Mutating a minibinder against TusB

A methionine near the C-terminus of TusB, a subunit of a bacterial sulfurtransferase complex, lies beneath side chains from two helices of an 88-residue starting minibinder. The structures here are predictions, and every binding outcome is deduced from them without any measurement.

Target: MEKKMFIMLTKSPYGCEEGKIRISNALAGDVVVFAQDSVYAATNPPGELAELVKSKMSEGIKFYASGPDCMARGVEPKFGIKQIDYPEMVDLIMECQLSY

Starting binder: SWSSSFQIILKEIERKVKKYKKLKAEGGDPDEIEEEKKEIKKDIRVALMWLLVIYDRSDFLDEETRAVLDKFLRENFDRIFRLLQQLN

Backbone model:
């Protein structure tokens, strides 16, 4: 049975490759949440990252953005990425741990 | 402090996980085992809410303090993930 990973990114996509590396290692059913400065990747990612995110979405990786962090920064996610609140993030974390 | 309160919650979760594992290993009452599992999950949800609130507050701290807090948050998210795995 496959474990689902919860991946929360917090760093800007413009000065750090950590987010790209972590997304590239994600597998189908994994959850990626853009939080803090990483929400800029949900609306205006660098081109290489944009293609990676689209590819991973088609593979079944699920992408979300922190609603509070988007609001604070004036960011509107693109690519169909849904904004979520903290209780929803907790549900996602618990769901990933409950995957067999 | 926030850190102290969180550590108390985490220690209580760890204690309950040990009790849960002992009940399962000894072939305890299935209803008691399931109730303990539900209580642990409830506590974990509270702990996760605390971590997310702390995460939100870190956005406005100086870089040095934020780096220390980021390490604390990463370590405790990892800890909670490992505790959740023990509830299978």
């Amino acid at each position: 049975m496959e474990k689902k990973m919860f991946i929360m990114l917090t760093k800007s996509p413009y000065g750090c490759e950590e987010g790209k590396i972590r997304i590239s290692n994600a597998l189908a059913g994994d959850v990626v949440v853009f939080a803090q400065d990483s929400v800029y990747a949900a609306t205006n990612p660098p081109g290489e990252l944009a293609e990676l995110v689209k590819s991973k979405m088609s593979e079944g990786i699920k992408f979300y953005a922190s609603g509070p962090d988007c609001m604070a920064r004036g960011v509107e996610p693109k690519f169909g990425i849904k904004q979520i609140d903290y209780p929803e993030m907790v549900d996602l974390i618990m769901e990933c741990q409950l995957s067999y | 402090s926030w850190s102290s309160s969180f550590q108390i919650i985490l220690k209580e979760i760890e204690r309950k996980v040990k009790k849960y594992k002992k009940l399962k290993a000894e072939g305890g009452d299935p209803d008691e085992i399931e109730e303990e599992k539900k209580e642990i999950k409830k506590d974990i949800r509270v702990a996760l809410m605390w971590l997310l609130v702390i995460y939100d507050r870190s956005d406005f701290l100086d870089e040095e303090t934020r780096a220390v807090l980021d390490k604390f948050l990463r370590e405790n998210f990892d800890r909670i993930f490992r505790l959740l795995q023990q509830l299978n």

That methionine, Met94, shares a TusB helix with Tyr86, Met89, Val90, Asp91 and Ile93. Binder helix 2 runs along it toward the target's Gln36, Asp69 and Arg73, while helix 3 reaches the target's tail at Gln97. All mutations are in the binder, and each mutant is compared with the working design, the best so far.

We begin with Leu48→Tyr + Phe77→Leu. Leu48 rests on the target's Val90, Ile93 and Met94, and Phe77 grazes Ile93. Predicted binding is reduced, and the model finds no reliable pose. Tyrosine may be too bulky here, though either mutation could be responsible.

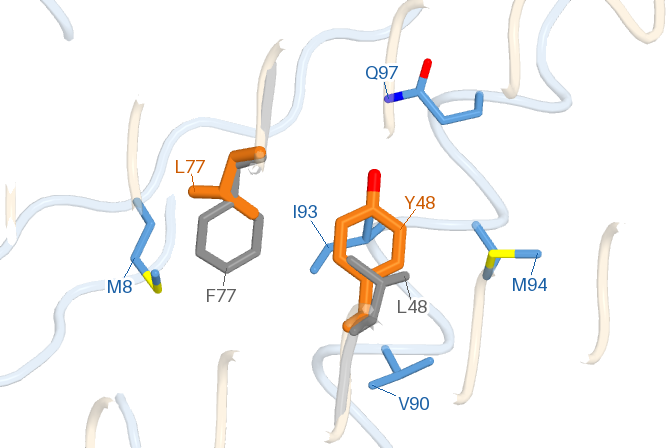
Leu48→Tyr + Phe77→Leu overlaid on the earlier pose near Val90, Ile93 and Met94, with old side chains gray, new ones orange and target residues blue. Only one of the repeated predictions is pictured each time, with dashes for its possible hydrogen bonds; the text follows the consensus of the predictions, so the two can differ.

In Lys41→His + Phe81→Met, the original residues touch TusB's Met94 and Gln97, respectively. Predicted binding is essentially unchanged, so the starting design stays. His41 keeps the Met94 contact, and Met81 spreads over Ile93, Gln97, Leu98 and Ser99. A wider footprint need not bring a gain.

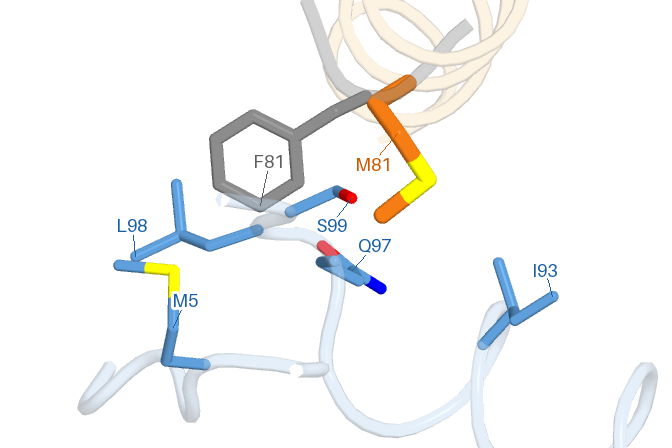
Phe81→Met beside target Ile93, Gln97, Leu98 and Ser99.

Asp59→Gln + Phe81→Ile replaces the same phenylalanine, along with an aspartate that pairs with target Arg73 but sits near the like-charged Asp69. Computed binding goes up, and this becomes the working design. Gln59 hydrogen-bonds to both residues and leans on Gln36, while Ile81 touches Gln97 and Leu98. Relief of charge repulsion is a plausible contributor.

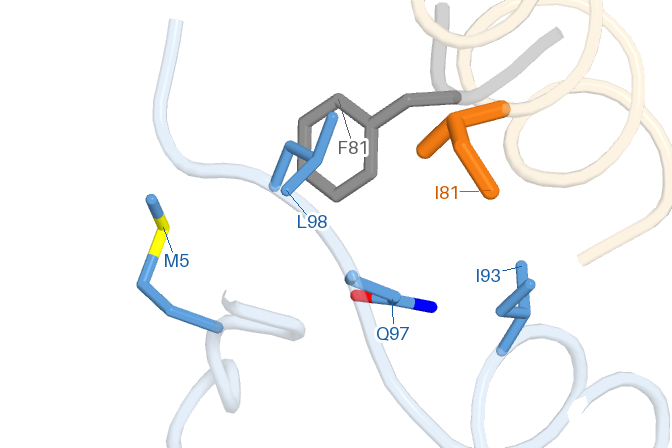
Phe81→Ile beside target Ile93, Gln97 and Leu98.

Leu52→Gln alters a helix 2 residue nestled against the target's Met8, Tyr86 and Met89. The predicted effect is strongly negative, with no dependable pose. Burying an amide among these largely nonpolar side chains probably costs hydrogen bonds to water without replacing them.

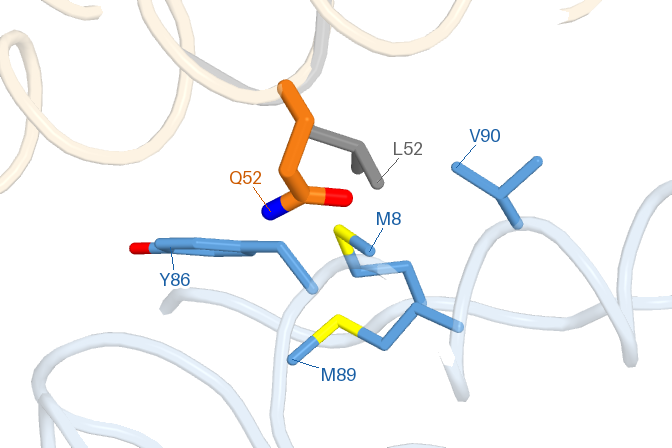
Leu52→Gln overlaid on the earlier pose, among target Met8, Tyr86 and Met89.

Next is Arg45→Met. The arginine lies across TusB's Val90 and Met94 and forms a salt bridge with Asp91. This mutant is far less likely to bind, by the model, which cannot place it with confidence. Methionine mimics arginine's greasy stem but lacks its charge, suggesting that the salt bridge matters.

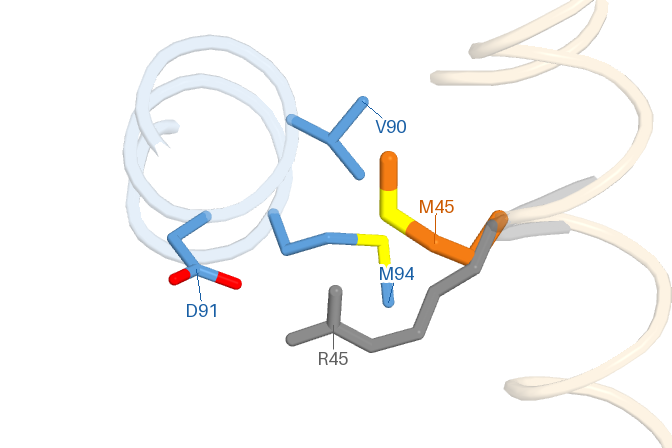
Arg45→Met overlaid on the earlier pose, by target Val90, Asp91 and Met94.

Glu39→Asp + Gln85→Asn shortens two side chains. Glu39 has no lasting contact with TusB, and Gln85 only brushes its Gln97 and Leu98. Predicted binding is improved, and both mutations are kept. Asp39 stays out of contact, but Asn85 settles against Gln97 and hydrogen-bonds to its backbone. Binder Asp70 and Asp78 also gain hydrogen bonds to target Thr10 and Ser99, so helix 3 may be better seated.

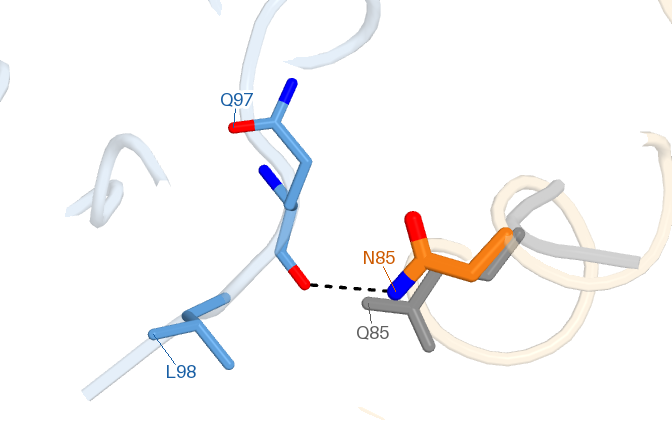
Gln85→Asn beside target Gln97 and Leu98.

Leu52→Glu + Ile81→Arg puts charges where leucine meets the target's Tyr86 and Met89 and isoleucine meets Ile93 and Gln97 through Ser99. The modelled interaction gets much weaker, and no convincing pose emerges. Either charge could be costly to bury, and the result echoes the glutamine at 52.

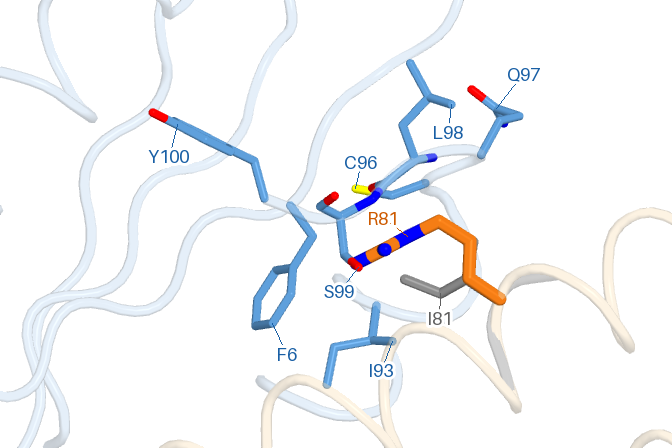
Ile81→Arg overlaid on the earlier pose, near target Phe6, Ile93 and Gln97 through Tyr100.

With Leu48→Ser + Tyr55→His, the mutations replace the leucine on target Val90, Ile93 and Met94 and a tyrosine on Thr10 and Gln36. Computed binding goes down. Ser48 reaches only Val90, and binder Asp70 loses its bond to Thr10, although His55 adds a Met8 contact and a backbone hydrogen bond with Gln36. Lost hydrophobic cover at 48 is a likely cause.

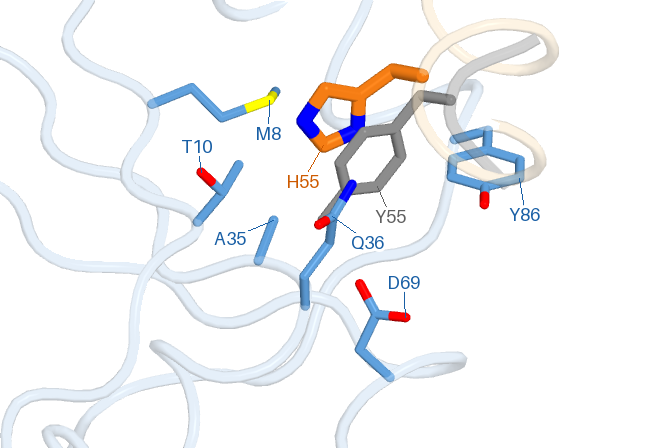
Tyr55→His near target Met8, Thr10 and Gln36.

Leu52→Met + Tyr55→Leu changes the leucine against TusB's Tyr86 and Met89 and that same tyrosine. The predicted effect is strongly positive, giving a new working design. Met52 keeps both partners, while Leu55 fits against Met8, Ala35 and Gln36, with a backbone hydrogen bond to the last. A flexible chain beside a compact one may fill this surface better, but their contributions cannot be separated.

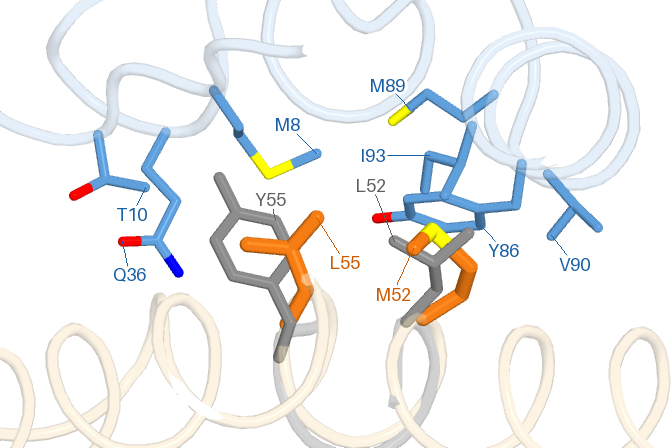
Leu52→Met + Tyr55→Leu among target Met8, Gln36, Tyr86 and Met89.

In Gln59→Tyr + Arg66→Met, the glutamine touches target Gln36 and hydrogen-bonds to Arg73, and the arginine pairs with Asp37. Predicted binding holds about level, and neither mutation is adopted. Tyr59 moves onto Ala72 and Met66 onto Thr10 and Gln36, so new packing perhaps offsets the lost polar bonds.

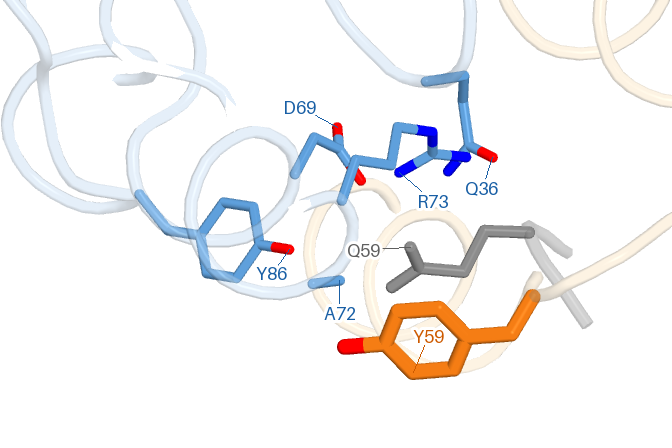
Gln59→Tyr near target Gln36, Asp69, Ala72 and Arg73.

Gln59→Arg + Arg74→Phe changes that glutamine along with a helix 3 arginine that pairs with target Glu18, close to the positive Arg22. The mutant is less likely to bind, by the model. Phe74 finds Tyr100, but Arg59 only skims its neighbors, and binder Arg66 ends up near target Arg73. Crowded positive charge or the missing salt bridge could explain this.

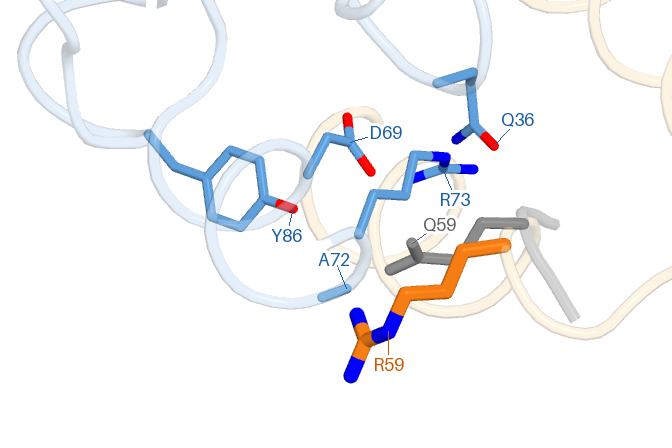
Gln59→Arg near target Gln36, Asp69, Ala72 and Arg73.

Met52→Leu + Ser58→Gly restores leucine against the target's Tyr86 and Met89 and removes a serine hydrogen-bonded to Gln36. Computed binding drops sharply. Leu52 keeps those partners and adds Met8, but Gly58 makes no steady contact, and the binder loses its holds on Ala35, Thr10 and Phe6. Glycine may loosen the helix, though the return to leucine could also count.

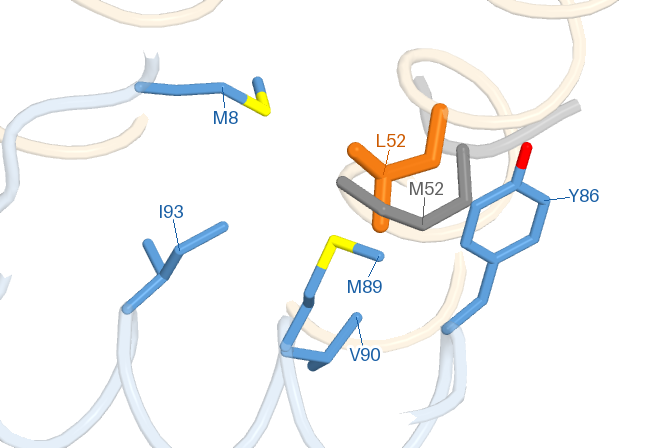
Met52→Leu among target Met8, Tyr86 and Met89.

Arg45→Met now recurs in the current working design, where arginine still covers target Val90 and Met94 and pairs with Asp91. Predicted binding is greatly reduced. The binder adopts a different pose, with Met45 among Met8, Tyr86, Met89, Val90 and Ile93. The salt bridge may help keep the helix in register.

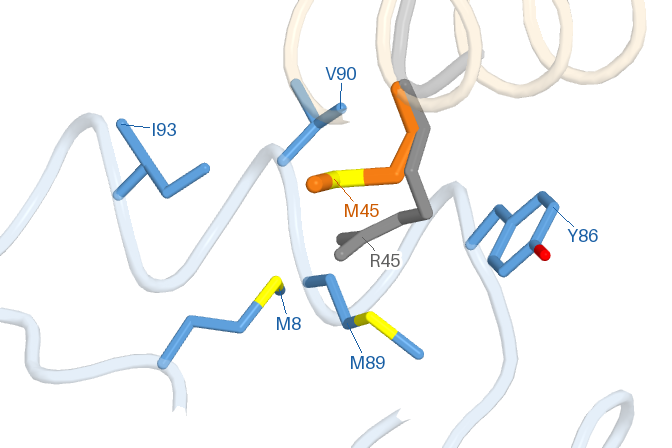
Arg45→Met with the old binder overlaid on the new pose, near target Met8, Tyr86, Met89, Val90 and Ile93.

Arg45→Thr + Arg74→Gly removes the partners of target Asp91 and Glu18 together. The modelled interaction gets far weaker. The pose slips: Thr45 lands on Tyr86 and Pro87, Gly74 loses contact, and binder Leu48 leaves its patch for Tyr86 and Met89. Binder Lys41 takes over Asp91, again suggesting that this pairing sets the register.

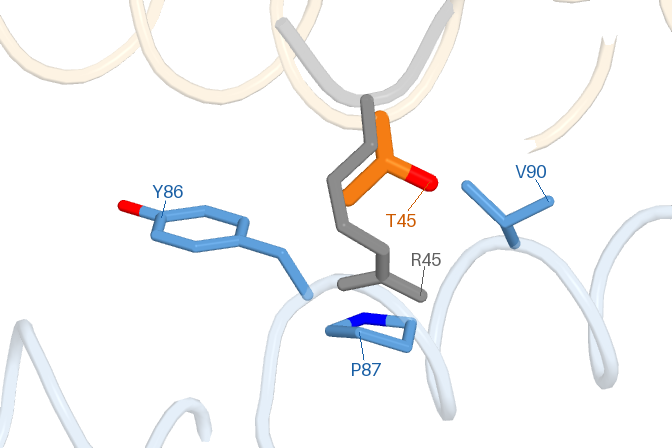
Arg45→Thr with the old binder overlaid on the new pose, near target Tyr86, Pro87 and Val90.

Leu48→Met + Met49→Phe changes neighbors that both touch TusB's Val90, with Leu48 also covering Ile93 and Met94. The predicted effect is negative and large. Met48 no longer reaches Met94, and Phe49 finds no stable partner. Both stay hydrophobic, so shape is probably what fails.

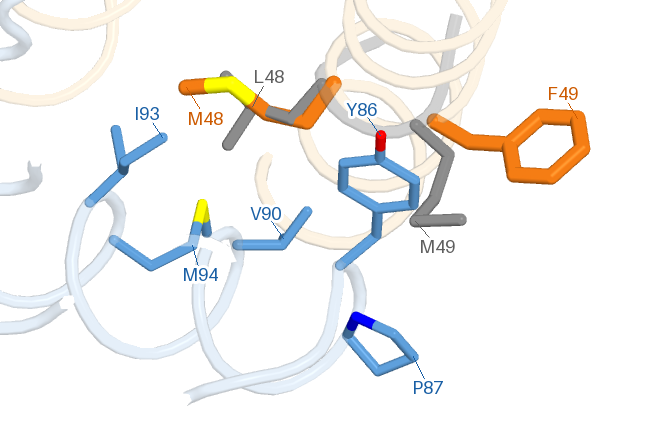
Leu48→Met + Met49→Phe near target Tyr86, Val90, Ile93 and Met94.

Met52→Phe + Arg74→Met replaces the methionine on target Tyr86 and Met89 and the arginine paired with Glu18. Computed binding falls steeply. Phe52 adds Met8, Val90 and Ile93, yet binder contacts with Met94, Ala35 and Thr10 vanish, and Met74 merely grazes Met8. The ring may prop the interface open, and the lost salt bridge may add to the cost.

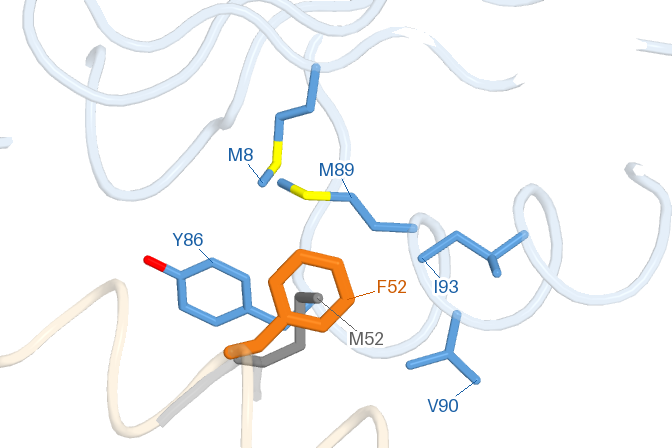
Met52→Phe among target Met8, Tyr86, Met89, Val90 and Ile93.

Ile44→Met changes a helix 2 residue resting on target Met94. The modelled interaction gets stronger, and the mutation is kept. Met44 has the same partner, and binder Ile81 loses touch with Ser99, so the contacts offer no clear explanation.

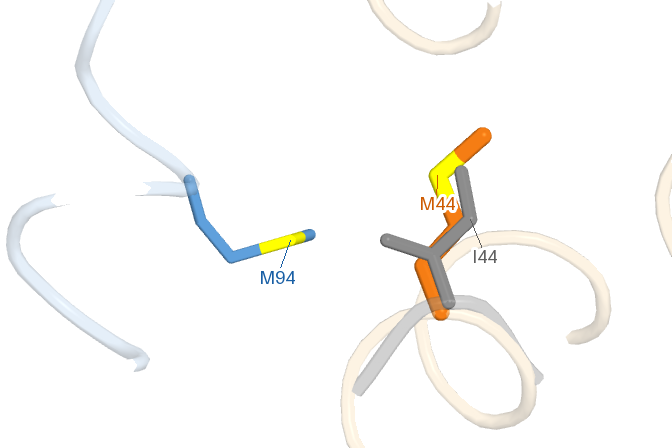
Ile44→Met beside target Met94.

This mutant is the best overall and is far more likely to bind than the start, by the model, with a confidently predicted interface. It carries Glu39→Asp + Ile44→Met + Leu52→Met + Tyr55→Leu + Asp59→Gln + Phe81→Ile + Gln85→Asn.

Final binder: SWSSSFQIILKEIERKVKKYKKLKAEGGDPDEIEEEKKDIKKDMRVALMWLMVILDRSQFLDEETRAVLDKFLRENFDRIIRLLNQLN

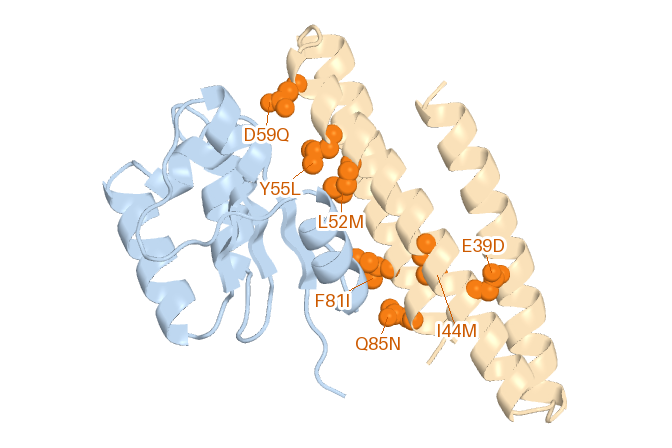
The final complex, with TusB pale blue, the binder pale orange and side chains that differ from the start as orange spheres.

Against TusB, the predictions favor well-fitted aliphatic side chains along binder helix 2: methionine at 44 on target Met94, leucine at 48 over Val90, Ile93 and Met94, methionine at 49 and 52 around Tyr86, and leucine at 55 by Met8 and Ala35. On helix 3, Phe77 and Ile81 cover target Phe6 and Ile93.

Around that core, they favor arginine at 45 for target Asp91, serine at 58 for Gln36, a neutral amide at 59 between Asp69 and Arg73, arginine at 74 for Glu18, and asparagine at 85 for the Gln97 backbone. Many of these preferences rest on paired mutations and are tentative. The clearest things to avoid are losing Arg45 and putting a polar side chain at 52. Aromatic rings at 48, 49 or 52, serine at 48 and arginine at 81 also appear only in mutants with weaker predicted binding.